The target was a helix-turn-helix domain-containing protein from an uncultured Caudovirales phage, and the sequence used may be just one domain of it.

Target sequence: MSSEIKAMNLPRQQAKLYAALASGTDVLIDDLFRILMDREPPKTAQQHLGPYIVKLNRRLQTHGMVVSPGALKRTYALKKLQVQK

The binder was a nanobody (VHH), with residues numbered sequentially along the chain rather than by an antibody scheme.

Starting sequence: QVQLQESGGGLVEAGGSLRLSCLGSGLFSSIDFVGWFRQAPGKEREFVASIGLGDGITNYADSVKGRFTISRDNAKNTVYLQMSSLKPEDTAVYYCAGVGPFTPLVWGQGTQVTVSS

Predicted complex (target, then binder):
Amino acid sequence: MSSEIKAMNLPRQQAKLYAALASGTDVLIDDLFRILMDREPPKTAQQHLGPYIVKLNRRLQTHGMVVSPGALKRTYALKKLQVQK
Amino acid sequence: QVQLQESGGGLVEAGGSLRLSCLGSGLFSSIDFVGWFRQAPGKEREFVASIGLGDGITNYADSVKGRFTISRDNAKNTVYLQMSSLKPEDTAVYYCAGVGPFTPLVWGQGTQVTVSS
């Protein structure tokens, strides 16, 4: 079990999003939608995810992390707020 | 696009006060959260405080609770960090950062705060 998920005390849906994004690679919006909603994503999937991303970031930012759009189109990525390059 | 610019840093004696400003420009309405972070040389950047621009809900790192206050002025697209009872350990470059669910994370360039004993 991820110690980070326990330490942040994430609600179930936020924990699902975090687990899918934890590697830090770009994750397709459609894949995140399927994980969270358990159905085929509509073209508006990103808009549906918005409120969940906001709620997750409220928890993550106090732990030095944030989820924001990734480098690849139609993705999100977890980013650590570490030493600036 | 969104741009953030910090100001208000400087040299202050221990026990003193300083107010930092984070001015947003461009598509600032796309930003949901603004946070302050700080980084001392050789250390990882750490969270200081955050505020939700819509709901005004604040969060603080334990190390600054009771001494620092984050606030917003939506009319001026500005977020403030009022720092009081400053300690030498508060010495760092302070950064503001903004993020929204559809807007990539954006950082300001930082403002130096130096607290002398």

The target's site spanned a helical face from Gln46 to Gln61, strand residues including Val66 to Pro69, Tyr76 and Lys79, and loop residues at Thr62 and from Leu81 to Lys85. All structures and binding outcomes here were computed, and none was measured. Each variant was built on and compared with the best design so far, called the reference.

## Variant 1: N59Q

N59Q lengthened Asn59 in the binder's CDR2 by one carbon. The starting design had no reliable pose, so the asparagine had no contacts to assign. Predicted affinity increased greatly, and this variant became the reference. Gln59 hydrogen-bonded to the backbone of target Arg58 and rested against target Thr62. The extra length probably brought the amide within reach of that backbone.

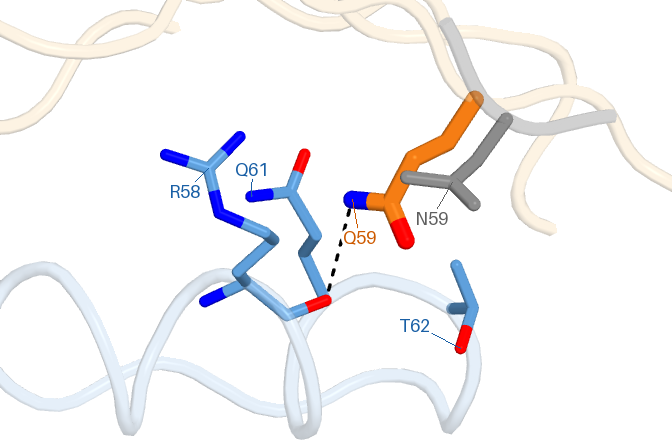
N59Q beside target Arg58, Gln61 and Thr62, with the old side chain in gray, the new one in orange and target residues in blue. Here and below, any dashes link polar atoms that lie close in one sampled model; the text counts only contacts that most of the models share.

## Variant 2: D32L

D32L put leucine in place of CDR1 Asp32, which lay against target Val54. The mutation was predicted to be very harmful and was dropped. No convincing pose remained. Leucine would seem a natural partner for valine, so this contact did not explain the result.

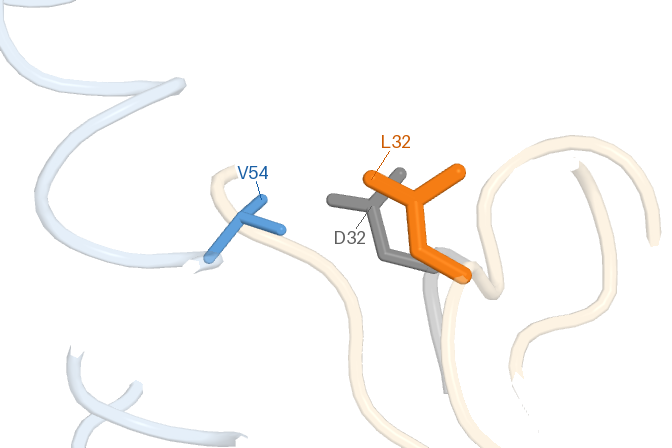
D32L near target Val54.

## Variant 3: Q59E

Q59E placed an acid at binder Gln59, whose partners were target Thr62 and the backbone of target Arg58. The modelled interaction got weaker, and glutamine stayed. Glu59 lost the hydrogen bond and only grazed Thr62. Elsewhere, binder Pro101 gained contact with target Ile53 but lost its backbone hydrogen bond to target Gln46, while binder Trp107 left target Gln84. A likely cause was that a carboxylate, unlike an amide, cannot donate a hydrogen bond to a backbone carbonyl.

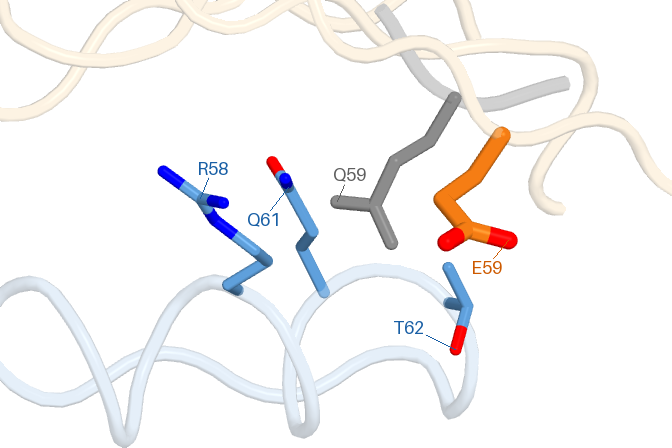
Q59E with target Arg58, Gln61 and Thr62.

## Variant 4: Q59D

Q59D tried a shorter acid in place of the same glutamine, which touched target Arg58 and Thr62. Predicted affinity decreased sharply, and the reference stood. The complex could no longer be placed reliably. Aspartate seemingly combined the short reach of asparagine with glutamate's lack of a donor.

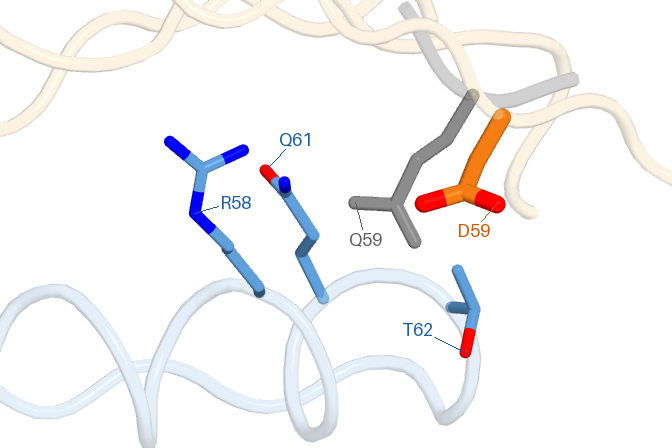
Q59D with target Arg58, Gln61 and Thr62.

## Variant 5: F33R

In CDR1, F33R replaced Phe33, whose ring lay across target Val54, Asn57 and Arg58. The modelled interaction got much weaker, so phenylalanine was retained. The variant had no dependable pose, perhaps because it gave up the ring's packing and brought a positive charge near the target's Arg58.

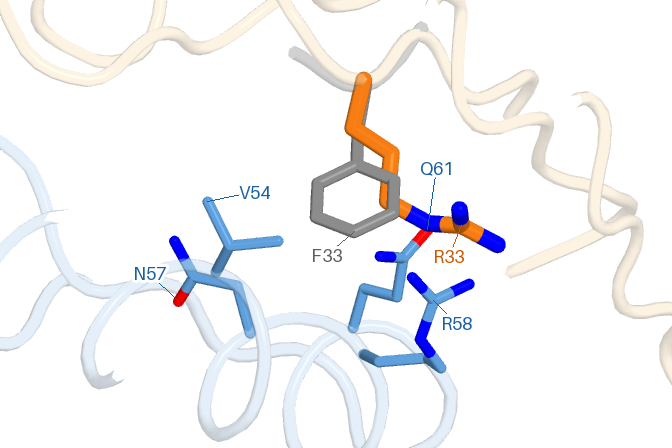
F33R overlaid on the earlier design's pose, with target Val54, Asn57, Arg58 and Gln61.

## Variant 6: F102T

F102T substituted threonine for CDR3 Phe102, which leaned on target Gln46 and Gln47. This was predicted to be helpful, and the variant became the reference, carrying N59Q+F102T. Thr102 merely brushed target Gln46 and Pro69, and binder Trp107 lost contact with target Gln84. The contacts offered no clear reason for the gain, though a smaller, polar residue may have sat more easily beside the glutamines.

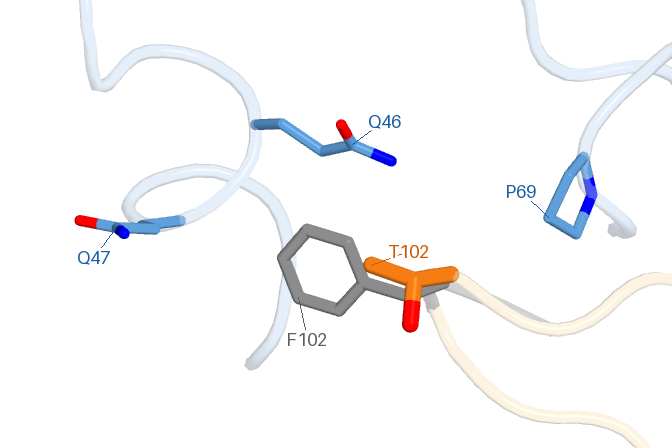
F102T near target Gln46, Gln47 and Pro69.

## Variant 7: P104W

P104W introduced tryptophan at CDR3 Pro104, which sat against target Pro69. A large decrease in predicted affinity followed, and proline was kept. No credible pose emerged. The indole may have been too bulky beside the target's strand, or the loop may have needed proline's rigidity.

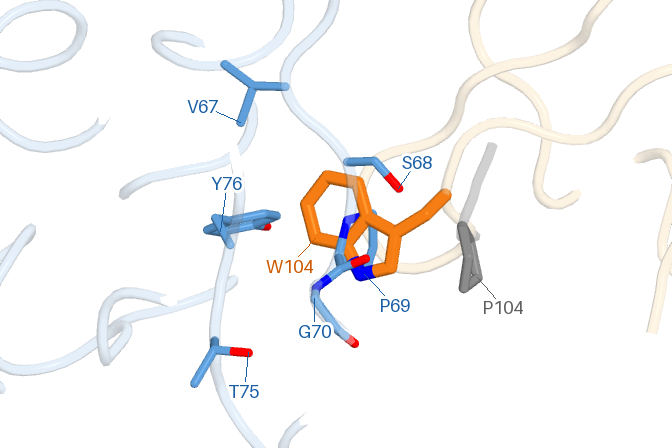
P104W overlaid on the earlier design's pose, with target residues including Ser68, Pro69 and Tyr76.

## Variant 8: D55P

D55P put proline at CDR2 Asp55, which formed a salt bridge with target Arg58. The mutation was predicted to be strongly harmful and was not carried forward. The binding mode became uncertain. Losing the charge pair was a plausible cause, although proline could also have distorted the loop.

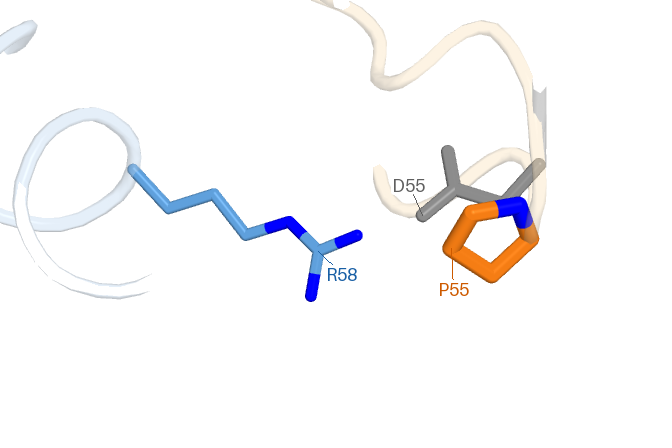
D55P near target Arg58.

## Variant 9: F33A

F33A reduced binder Phe33 to alanine. In the current reference, the ring touched target Val54, Asn57, Arg58 and Gln61. The modelled interaction became far weaker, leaving the reference in place. As with arginine, there was no trustworthy pose. Alanine added no charge, which suggested that losing the ring was damaging in itself.

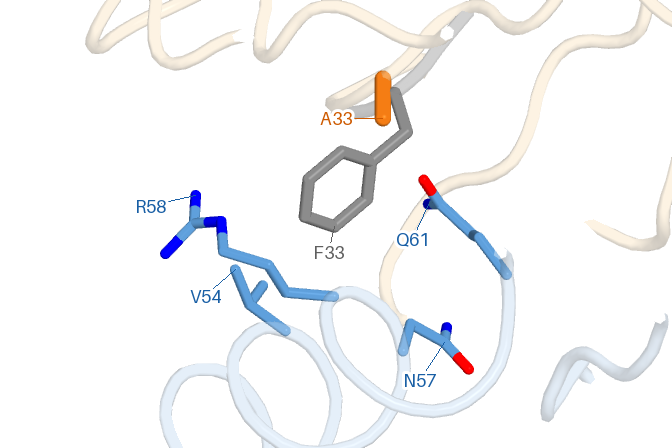
F33A overlaid on the earlier design's pose, with target Val54, Asn57, Arg58 and Gln61.

## Variant 10: L105R

L105R placed arginine at CDR3 Leu105, which nestled among target Val66, Lys79 and Leu81 and made a backbone hydrogen bond to target Ser68. Predicted affinity decreased steeply, and the mutation was discarded. The model settled on no clear pose. A positive charge probably fitted poorly on a largely nonpolar patch bordered by lysine.

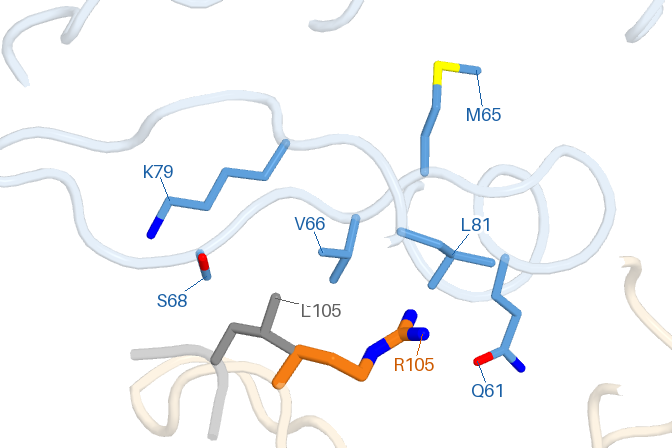
L105R with target residues including Val66, Ser68, Lys79 and Leu81.

## Variant 11: L105G

L105G removed the side chain from the same leucine, which met target Val66, Lys79 and Leu81 while its backbone bonded to target Ser68. This was predicted to be highly harmful, so leucine remained. The pose was unresolved. Glycine could in principle still make the backbone bond, pointing to lost packing or added flexibility as the cause.

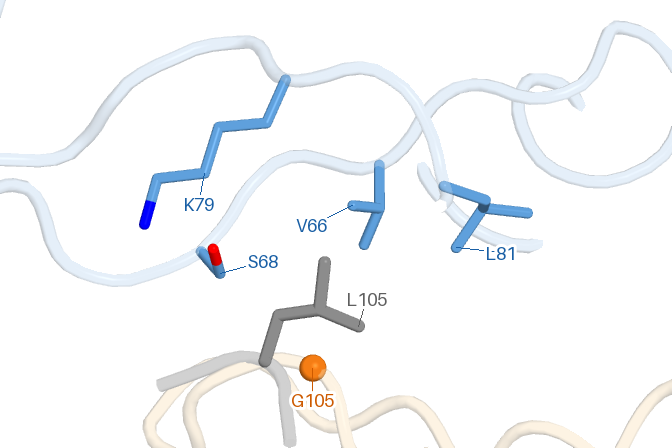
L105G with target Val66, Ser68, Lys79 and Leu81.

## Variant 12: L105N

L105N offered a polar residue of roughly leucine's shape to the patch that binder Leu105 covered, around target Val66 and Leu81. The modelled interaction got markedly weaker, and the variant was set aside. It too lacked a reliable pose. Together, the arginine, glycine and asparagine results suggested a need for hydrophobic bulk here.

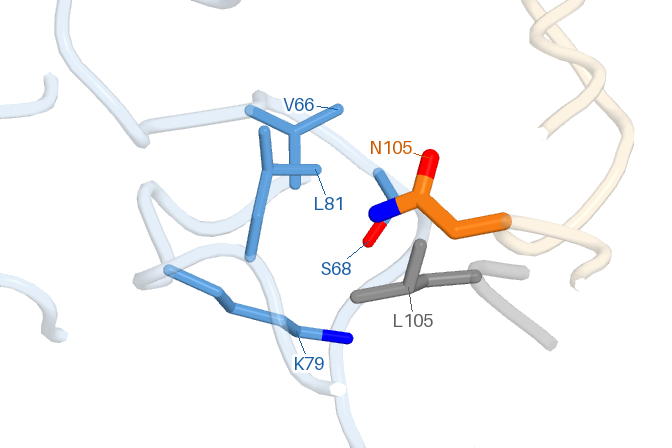
L105N with target Val66, Ser68, Lys79 and Leu81.

## Variant 13: S50K

In CDR2, S50K exchanged Ser50, a hydrogen-bond partner of target Gln61, for lysine. The decrease in predicted affinity was large, and serine stayed. No arrangement of the complex was convincing. Lysine was probably too long for this close contact, and its charge may have been unwelcome near target Arg58.

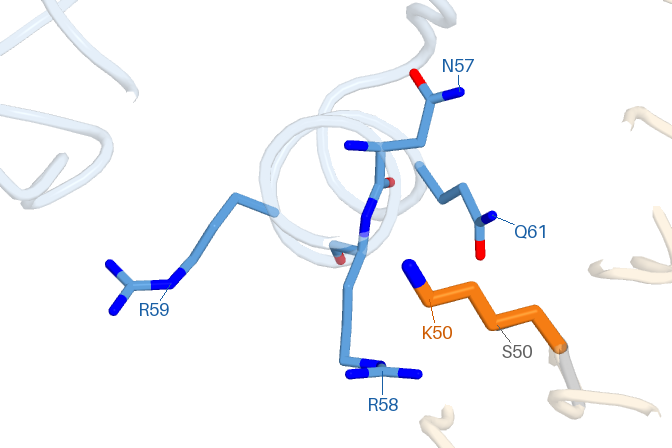
S50K overlaid on the earlier design's pose, with target Asn57, Arg58, Arg59 and Gln61.

## Variant 14: Q59G

Q59G put glycine at binder Gln59, which now lay against target Arg58 and Thr62 and still bonded to the arginine's backbone. The mutation was predicted to be severely harmful and was rejected. The pose became uncertain. Across the residues tried here, the likeliest reading was that length mattered most, with a neutral amide preferred over an acid.

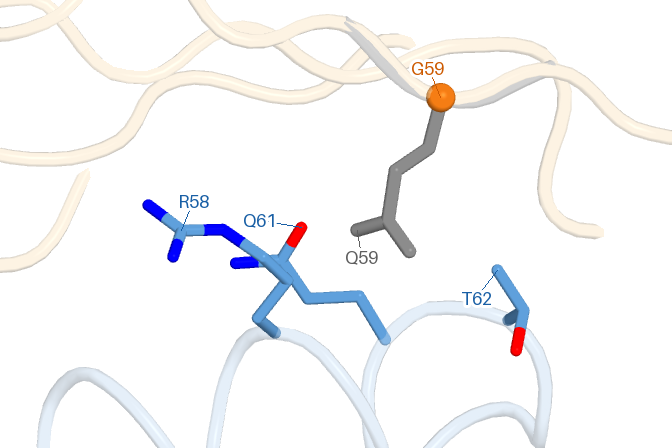
Q59G overlaid on the earlier design's pose, with target Arg58, Gln61 and Thr62.

## Variant 15: G100V

G100V added a branched side chain at CDR3 Gly100, which made only glancing contact with target Pro69. The modelled interaction got much weaker, and glycine was retained. No dependable pose was found. So slight a contact could not explain this, but the loop may have needed a backbone shape that valine adopts poorly.

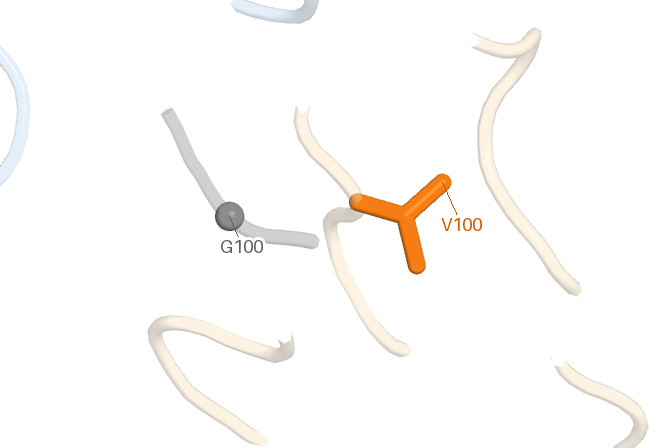
G100V overlaid on the earlier design's pose, with no target residue close enough to be drawn.

## Variant 16: P101Y

P101Y introduced tyrosine at CDR3 Pro101, which rested on target Gly50 and made backbone hydrogen bonds to target Gln46 and Tyr76. Predicted affinity increased substantially, making N59Q+F102T+P101Y the reference. Tyr101 kept both bonds and spread over target Gln46, Gly50 and Ile53. Because Gly50 has no side chain, it probably left room on the helix for a flat ring to settle.

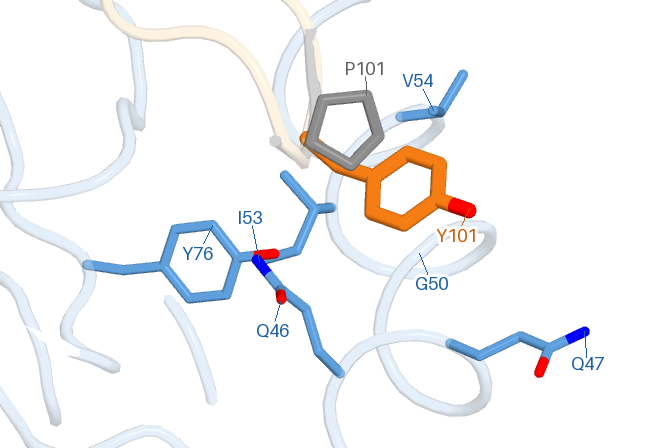
P101Y with target residues including Gln46, Gly50, Ile53 and Tyr76.

## Variant 17: V99S

V99S swapped CDR3 Val99, which pressed against target Val66 and Ser68, for serine. The mutation was predicted to be harmful, and valine was kept. Ser99 only skimmed target Val66, Val67 and Ser68, and binder Phe33 lost its packing against target Val54, Asn57 and Arg58. Valine therefore seemed both to cover the strand and to help seat CDR1 on the helix.

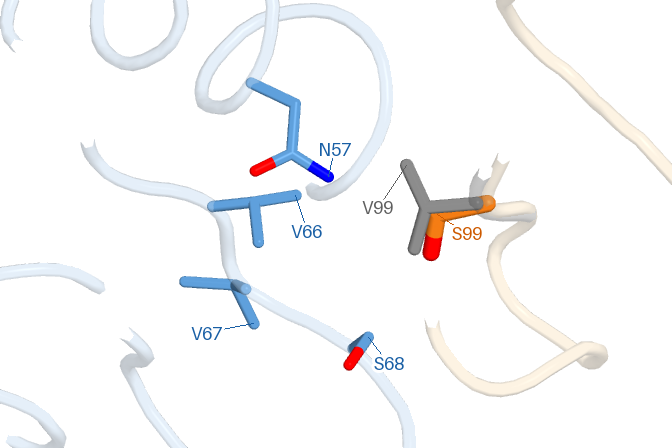
V99S with target Asn57, Val66, Val67 and Ser68.

## What the predictions favored

The best design was variant 16, carrying N59Q+P101Y+F102T. It had a confidently modelled interface and far higher predicted affinity than the start.

Final sequence: QVQLQESGGGLVEAGGSLRLSCLGSGLFSSIDFVGWFRQAPGKEREFVASIGLGDGITQYADSVKGRFTISRDNAKNTVYLQMSSLKPEDTAVYYCAGVGYTTPLVWGQGTQVTVSS

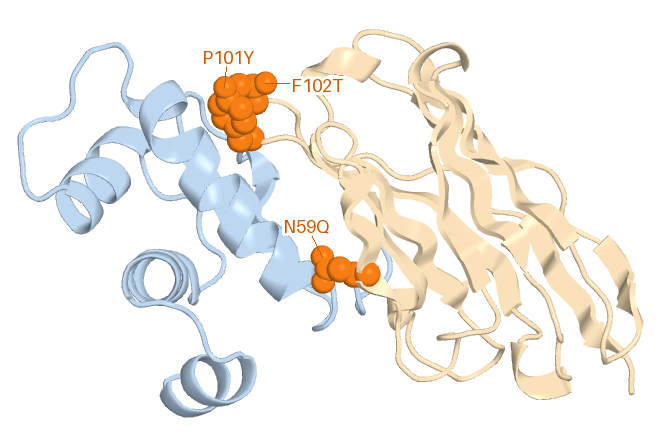
The final complex, with the target in pale blue, the binder in pale orange and side chains that differ from the start as orange spheres.

Along the target's helix, the predictions favored aromatic rings at binder positions 33 and 101: phenylalanine across target Val54 to Gln61, and tyrosine over target Gly50 and Ile53. Around target Arg58 and Gln61, they favored specific polar partners from the binder: Gln59 for the backbone hydrogen bond, Asp55 for the salt bridge and the small Ser50 for the bond to Gln61.

On the target's strands, they favored nonpolar binder side chains, with Val99 and Leu105 against target Val66 and Pro104 against target Pro69. Binder Phe37, Arg45, Phe47, Ile57 and Trp107 added contacts but were never varied.

The predictions argued against acidic or short residues at binder position 59, long cations at 33, 50 and 105, and small or polar replacements for the hydrophobic contacts at 33, 99 and 105. Added hydrophobic bulk was no general remedy either: it was predicted to be harmful at 32, 100 and 104, and at 102 threonine was favored over phenylalanine.